# A nanobody against the Streptococcus arsenical resistance operon repressor

Target, the arsenical resistance operon repressor of Streptococcus (possibly one domain of it): MLDISSDLVVFKALADSNRLRILDYLKKGKSCACDLSDNLGIPQTALSYHMRILCQAKLVKSEQVGKWKHYQLNDNANEQLQSKIDKYFHSVNKLSSYQCKGV

Starting nanobody, numbered sequentially along the chain: EVQLVESGGGQVETGGSLRLSCQASGSWFSINLIAWFRQRPGKEREFVATIIFEDDELTYGSSVKGRFTISRDNAKSTVYLQMNSLKPEDTAVYYCYADAALDDSWGQGTQVTVSS

Predicted complex (target, then binder):
Amino acid sequence: MLDISSDLVVFKALADSNRLRILDYLKKGKSCACDLSDNLGIPQTALSYHMRILCQAKLVKSEQVGKWKHYQLNDNANEQLQSKIDKYFHSVNKLSSYQCKGV
Amino acid sequence: EVQLVESGGGQVETGGSLRLSCQASGSWFSINLIAWFRQRPGKEREFVATIIFEDDELTYGSSVKGRFTISRDNAKSTVYLQMNSLKPEDTAVYYCYADAALDDSWGQGTQVTVSS
Repeated sequence: MLDISSDLVVFKALADSNRLRILDYLKKGKSCACDLSDNLGIPQTALSYHMRILCQAKLVKSEQVGKWKHYQLNDNANEQLQSKIDKYFHSVNKLSSYQCKGV
Repeated sequence: EVQLVESGGGQVETGGSLRLSCQASGSWFSINLIAWFRQRPGKEREFVATIIFEDDELTYGSSVKGRFTISRDNAKSTVYLQMNSLKPEDTAVYYCYADAALDDSWGQGTQVTVSS
């Protein structure tokens, strides 16, 4: 059984230009909200919005350090994403025959 | 691509009200959020208010909370900023910002001047 709802949370989280830019930046390591906002040119209110989506999808994790949030890639995000993709493209059995009606 | 045009700025006395409009053209339903920012003379651009399109979640800057209200009208592709109980400190250029799935956009700004 596919858990489409859970998978859709992850796929929707990836389908945004700013969220992809955030993920690419975080490859360098943990970063604070102001560093991300300044270097990506994303206002902090929009950054907060994107981080909620990325954290909900478990692609990013957050930590409160003093009055600032810090973010990093989730260690297992790649493995989890590959597993979700595999289940939509993994063949189980071929049908014995297929026919269209008409002609 | 989203393009933004602000309007509704002008001069008003302390205690007065103004309503700013941010009209979007292009992909209205691809917008994640619209926010208002302002830049006071000699200051950096600061956050004023945000509306998240998914659920209409609103956020306000502490200096404007209780006095300003952000709302939207989908039929007119417009976001509004109702500014009440205006103070001289509210004098600024007000900018509309849109975060959309493929890009973000800034408007050119509208001047608000609050006289003593």

All structures and binding effects described here come from computation, and none has been measured.

## Step 1

The first variant is p.Tyr97Val + p.Asp104Tyr. In the binder's CDR3, Tyr97 rests against target Pro43 and Ala46, while Asp104 grazes target Asn18 and Gly41. Predicted affinity falls steeply, and the starting design remains the running best. No reliable binding mode emerges, perhaps because valine cannot cover the surface that the aromatic ring does.

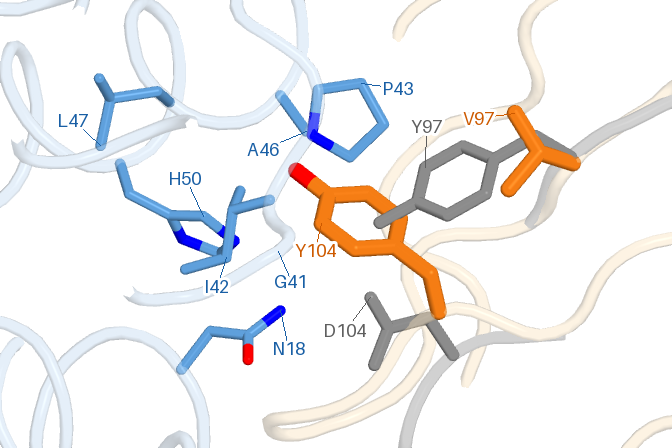
Changes p.Tyr97Val + p.Asp104Tyr are overlaid on the earlier pose, with old side chains gray, new ones orange and target residues, including Asn18, Pro43 and Ala46, blue. Throughout, dashed lines are the polar contacts of just the one model drawn; the text follows the consensus of the predictions, so the two can differ.

## Step 2

Next comes p.Asn32Phe + p.Asp99Gly. Binder Asn32, in CDR1, hydrogen-bonds to target Asp16 and leans on Tyr49. Binder Asp99, in CDR3, hydrogen-bonds to target Asn18 and His50. The variant ranks far worse, and its placement is uncertain. Neither new residue can make side-chain hydrogen bonds, a plausible handicap on this polar patch.

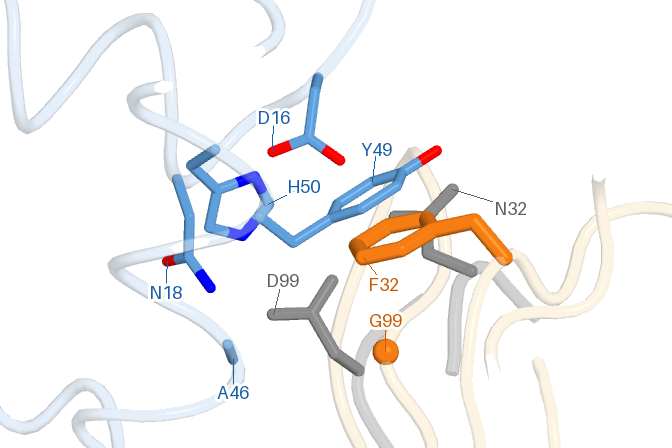
Changes p.Asn32Phe + p.Asp99Gly appear with target Asp16, Asn18, Tyr49 and His50.

## Step 3

In p.Ala35Val + p.Tyr97Ser, the binder exchanges a CDR1 alanine that brushes target Thr45 and the ring that meets target Pro43 and Ala46. The pair is predicted to weaken binding greatly. Without a dependable pose, lost ring packing cannot be distinguished from crowding by valine.

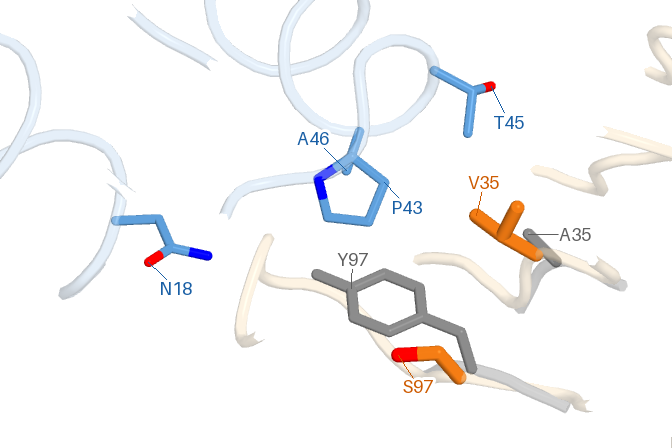
Changes p.Ala35Val + p.Tyr97Ser are overlaid on the earlier pose beside target Pro43, Thr45 and Ala46.

## Step 4

The pair p.Tyr97Val + p.Ala101Ser alters the same ring and CDR3 Ala101, whose backbone hydrogen-bonds to target Ser17. It is far inferior by the score, with no trustworthy complex. Valine at binder position 97, shared with step 1, is the likelier cause.

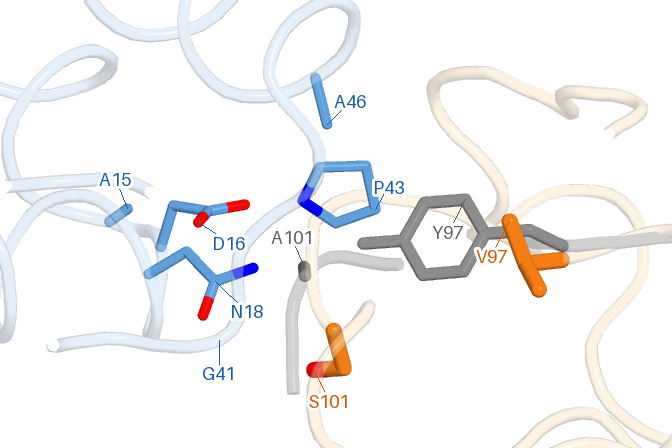
Changes p.Tyr97Val + p.Ala101Ser are overlaid on the earlier pose near target Asp16, Pro43 and Ala46.

## Step 5

With p.Ala101Tyr + p.Asp104Ser, both changes fall in CDR3, at the alanine bonded to target Ser17 and the aspartate skimming target Asn18 and Gly41. The variant is predicted to bind better and becomes the running best. Binder Tyr101 keeps the backbone bonds and adds packing against target Asp16, while binder Ser104 lightly touches target Asn18. The added packing or the removal of a negative charge may help, but their effects are not separated.

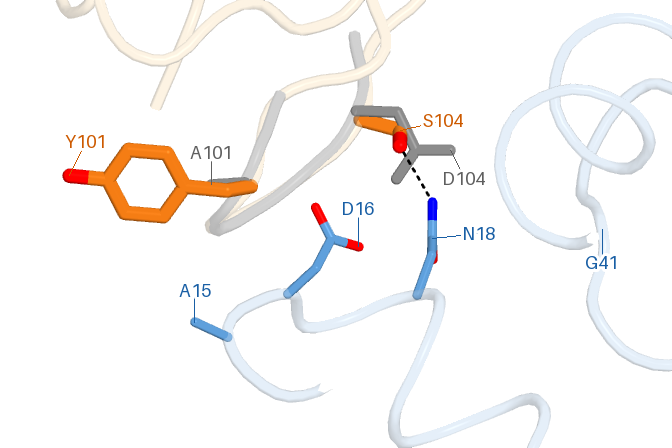
Changes p.Ala101Tyr + p.Asp104Ser appear with target Ala15, Asp16, Asn18 and Gly41.

## Step 6

The changes p.Leu33Val + p.Glu57Asp shorten two binder side chains. CDR1 Leu33 lies against target Ala46 and Tyr49, and CDR2 Glu57 forms a salt bridge with target Arg52. The result ranks far worse than the running best. Binder Val33 retains only target Tyr49, and binder Asp57 has no stable partner. Both changes preserve chemical character, so reach appears to matter along this target helix.

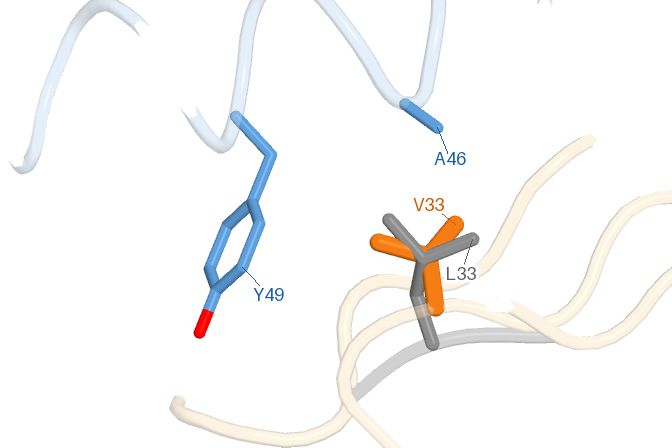
Change p.Leu33Val is shown with target Ala46 and Tyr49.

## Step 7

This step tries p.Asn32Phe + p.Leu102Ala. In the running best, Asn32 hydrogen-bonds to target Asp16 and Tyr49, and the backbone of CDR3 Leu102 bonds to target Ser17. Predicted affinity falls sharply, leaving the pose unresolved. Alanine offers the same backbone groups as leucine, so suspicion falls more on the lost asparagine amide.

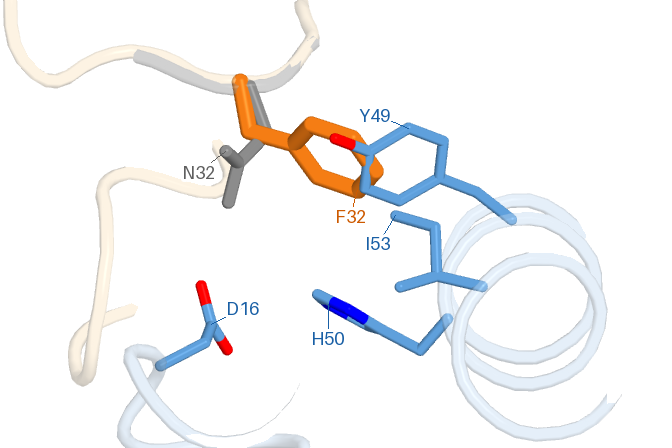
Change p.Asn32Phe is overlaid on the earlier pose among target Asp16, Tyr49 and His50.

## Step 8

The variant p.Asp99Ala + p.Tyr101Leu replaces the binder carboxylate bonded to target Asn18 and His50 and the ring lying on target Asp16. It is predicted to bind far worse and cannot be placed reliably. As in step 2, losing the hydrogen bonds of binder position 99 is a likely reason.

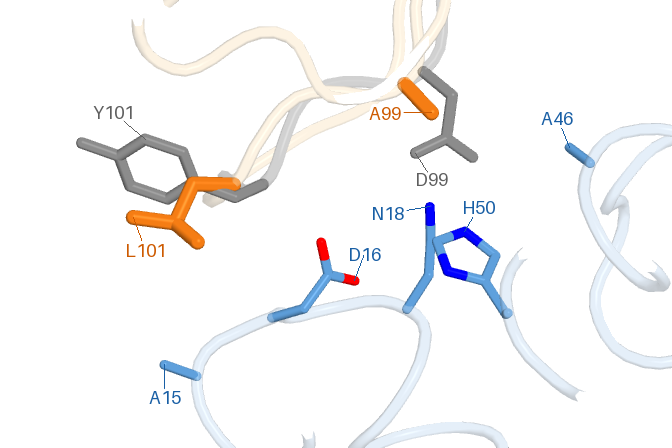
Changes p.Asp99Ala + p.Tyr101Leu appear with target Asp16, Asn18 and His50.

## Step 9

Two binder tyrosines change in p.Tyr97Arg + p.Tyr101Trp, the first touching target Pro43 and the second target Asp16 and Ser17. The design is far inferior by the score, with no credible pose. Aromatic rings stack well on proline, and flexible, charged arginine may be a poor substitute, although tryptophan's bulk could contribute.

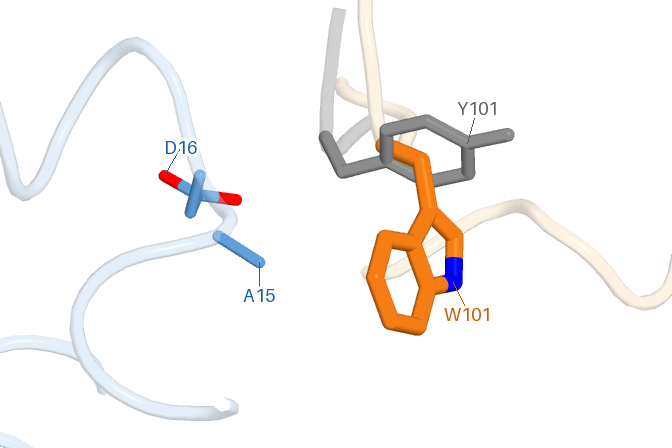
Change p.Tyr101Trp is shown with target Ala15 and Asp16.

## Step 10

The pair p.Tyr97Ile + p.Asp99Pro alters the binder's contact with target Pro43 and its hydrogen bonds to target Asn18 and His50. Binding is predicted to weaken greatly, and the new contacts are uncertain. Besides lacking a polar side chain, proline may distort CDR3.

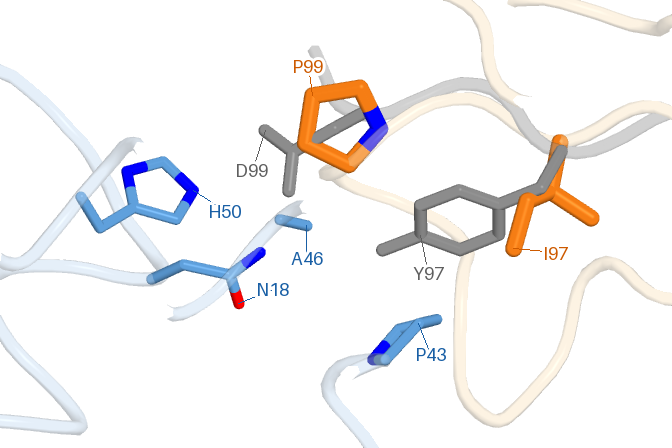
Changes p.Tyr97Ile + p.Asp99Pro are overlaid on the earlier pose beside target Asn18, Pro43 and His50.

## Step 11

In p.Asn32Ile + p.Leu102Tyr, the binder exchanges the amide bonded to target Asp16 and Tyr49 and the leucine whose backbone meets target Ser17. The variant ranks far worse and finds no convincing orientation. A nonpolar residue may again be unsuitable at binder position 32, though binder Leu102 could also support the loop's shape.

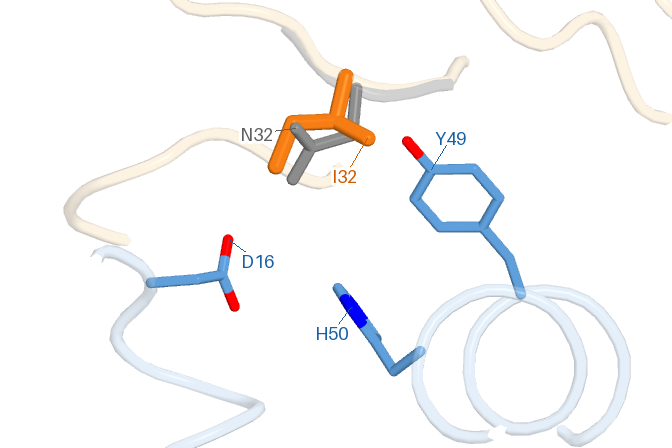
Change p.Asn32Ile is shown with target Asp16, Tyr49 and His50.

## Step 12

Next is p.Ile52Val + p.Tyr97Leu. Binder Ile52, in CDR2, sits against target Tyr49, and binder Tyr97 against target Pro43. Predicted affinity falls a long way, and the modelled complex is unreliable. Hydrophobicity alone seems insufficient at binder position 97, although the smaller valine may also sacrifice packing.

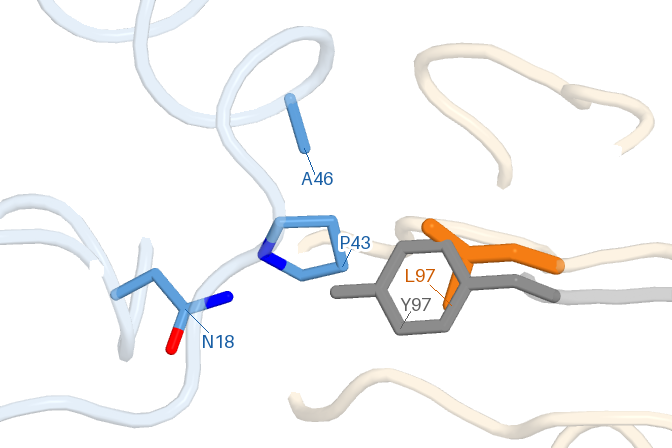
Change p.Tyr97Leu is shown with target Asn18, Pro43 and Ala46.

## Step 13

The changes p.Glu57Phe + p.Tyr97Gly replace the binder's partners for target Arg52 and Pro43, respectively. The design is predicted to bind much worse, with no well-defined pose. Phenylalanine cannot form a salt bridge and glycine has no side chain to pack, so either could be responsible.

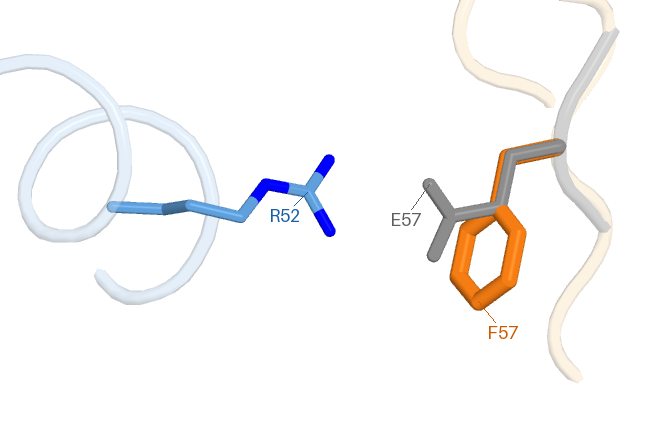
Change p.Glu57Phe is overlaid on the earlier pose beside target Arg52.

## Step 14

This step combines p.Asp99Asn + p.Tyr101His. Binder Asp99 bonds to target Asn18 and His50 but lies near the like charge of target Asp16, on which binder Tyr101 rests. The variant ranks about the same, so the running best stands.

Binder Asn99 keeps those hydrogen bonds without the charge and contacts target Ala46. Binder His101 hydrogen-bonds to target Asp16 and retains the backbone bonds to target Ser17. The backbone of binder Ala100 gains a bond to target Asn18, while binder Asn32 loses its bond to target Tyr49. Gains and losses may cancel, and hydrogen bonding seems more important than charge at binder position 99.

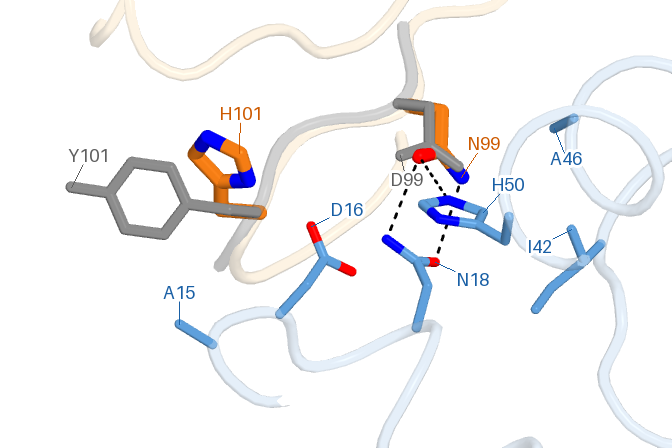
Changes p.Asp99Asn + p.Tyr101His appear with target Asp16, Asn18, Ala46 and His50.

## Step 15

The pair p.Ile34Val + p.Tyr101Val alters a CDR1 isoleucine with no lasting target contact and the binder ring on target Asp16. Predicted affinity rises, making this the running best. Binder Val34 likewise makes no lasting contact, and binder Val101 gives up the packing but keeps the backbone bonds to target Ser17. The contacts do not explain the gain, though they suggest that the ring is dispensable.

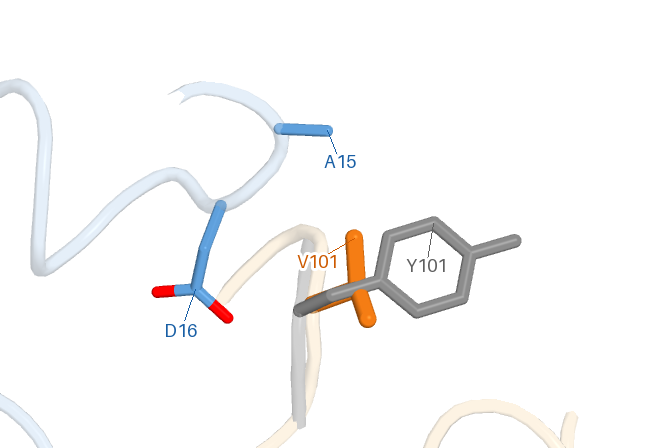
Change p.Tyr101Val is shown with target Ala15 and Asp16.

## Step 16

In p.Ile52Leu + p.Ala100Arg, the binder exchanges the isoleucine against target Tyr49 and a CDR3 alanine that grazes target Asp16 and Ser17. The variant is inferior by the score and is not kept. Binder Leu52 and Arg100 touch the same partners as their predecessors, leaving the decline unexplained.

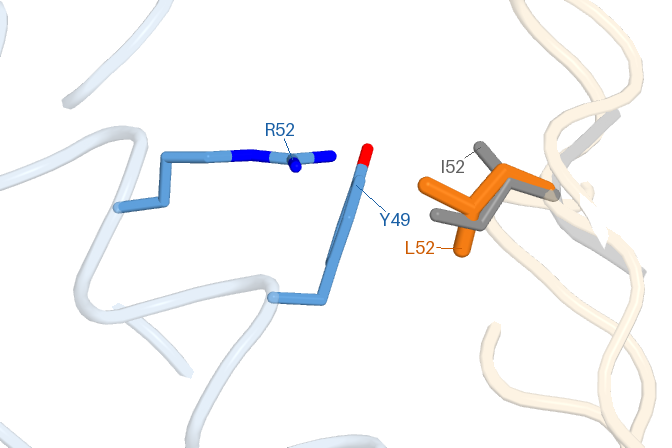
Change p.Ile52Leu is shown with target Tyr49 and Arg52.

## The resulting design

The overall best comes from step 15: EVQLVESGGGQVETGGSLRLSCQASGSWFSINLVAWFRQRPGKEREFVATIIFEDDELTYGSSVKGRFTISRDNAKSTVYLQMNSLKPEDTAVYYCYADAVLDSSWGQGTQVTVSS

It carries p.Ile34Val + p.Ala101Val + p.Asp104Ser and ranks far better than the start. Its interface is predicted with moderate confidence.

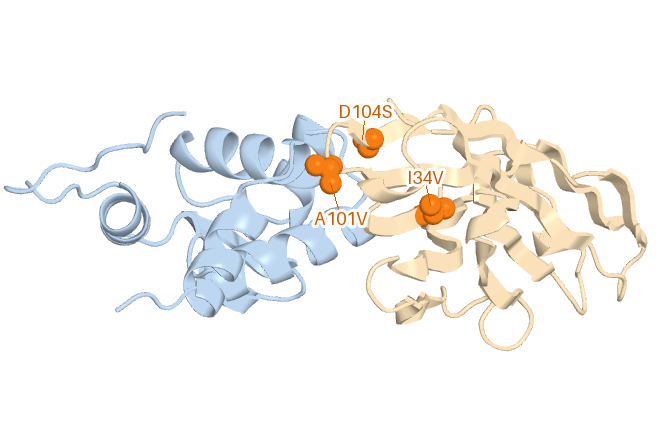
The whole final complex shows the target in pale blue, the binder in pale orange and side chains that differ from the start as orange spheres.

## What this target wants from a binder

Around target Pro43 and the adjoining helix, the predictions favor aromatic packing and side chains with enough reach. Binder Tyr97 covers target Pro43 and Ala46, binder Leu33 and Ile52 meet target Tyr49, and binder Glu57 pairs with target Arg52. Binder Phe37 and Trp106 also contact target Pro43, and binder Phe47 and Thr50 engage target Thr45, but these positions are untested.

At the target's polar patch of Asp16, Ser17, Asn18 and His50, the predictions favor hydrogen bonds, supplied by binder Asn32, aspartate or asparagine at 99, and the backbone of 101 and 102. The side chain at binder position 101 can vary, and the best-ranked combination has valine there alongside Val34 and Ser104.

The predictions argue against replacing binder Tyr97 with a nonaromatic residue, removing the polar groups at binder positions 32 or 99, and shortening binder Leu33 and Glu57 together. Because every step pairs two changes, each preference at a single position remains an inference.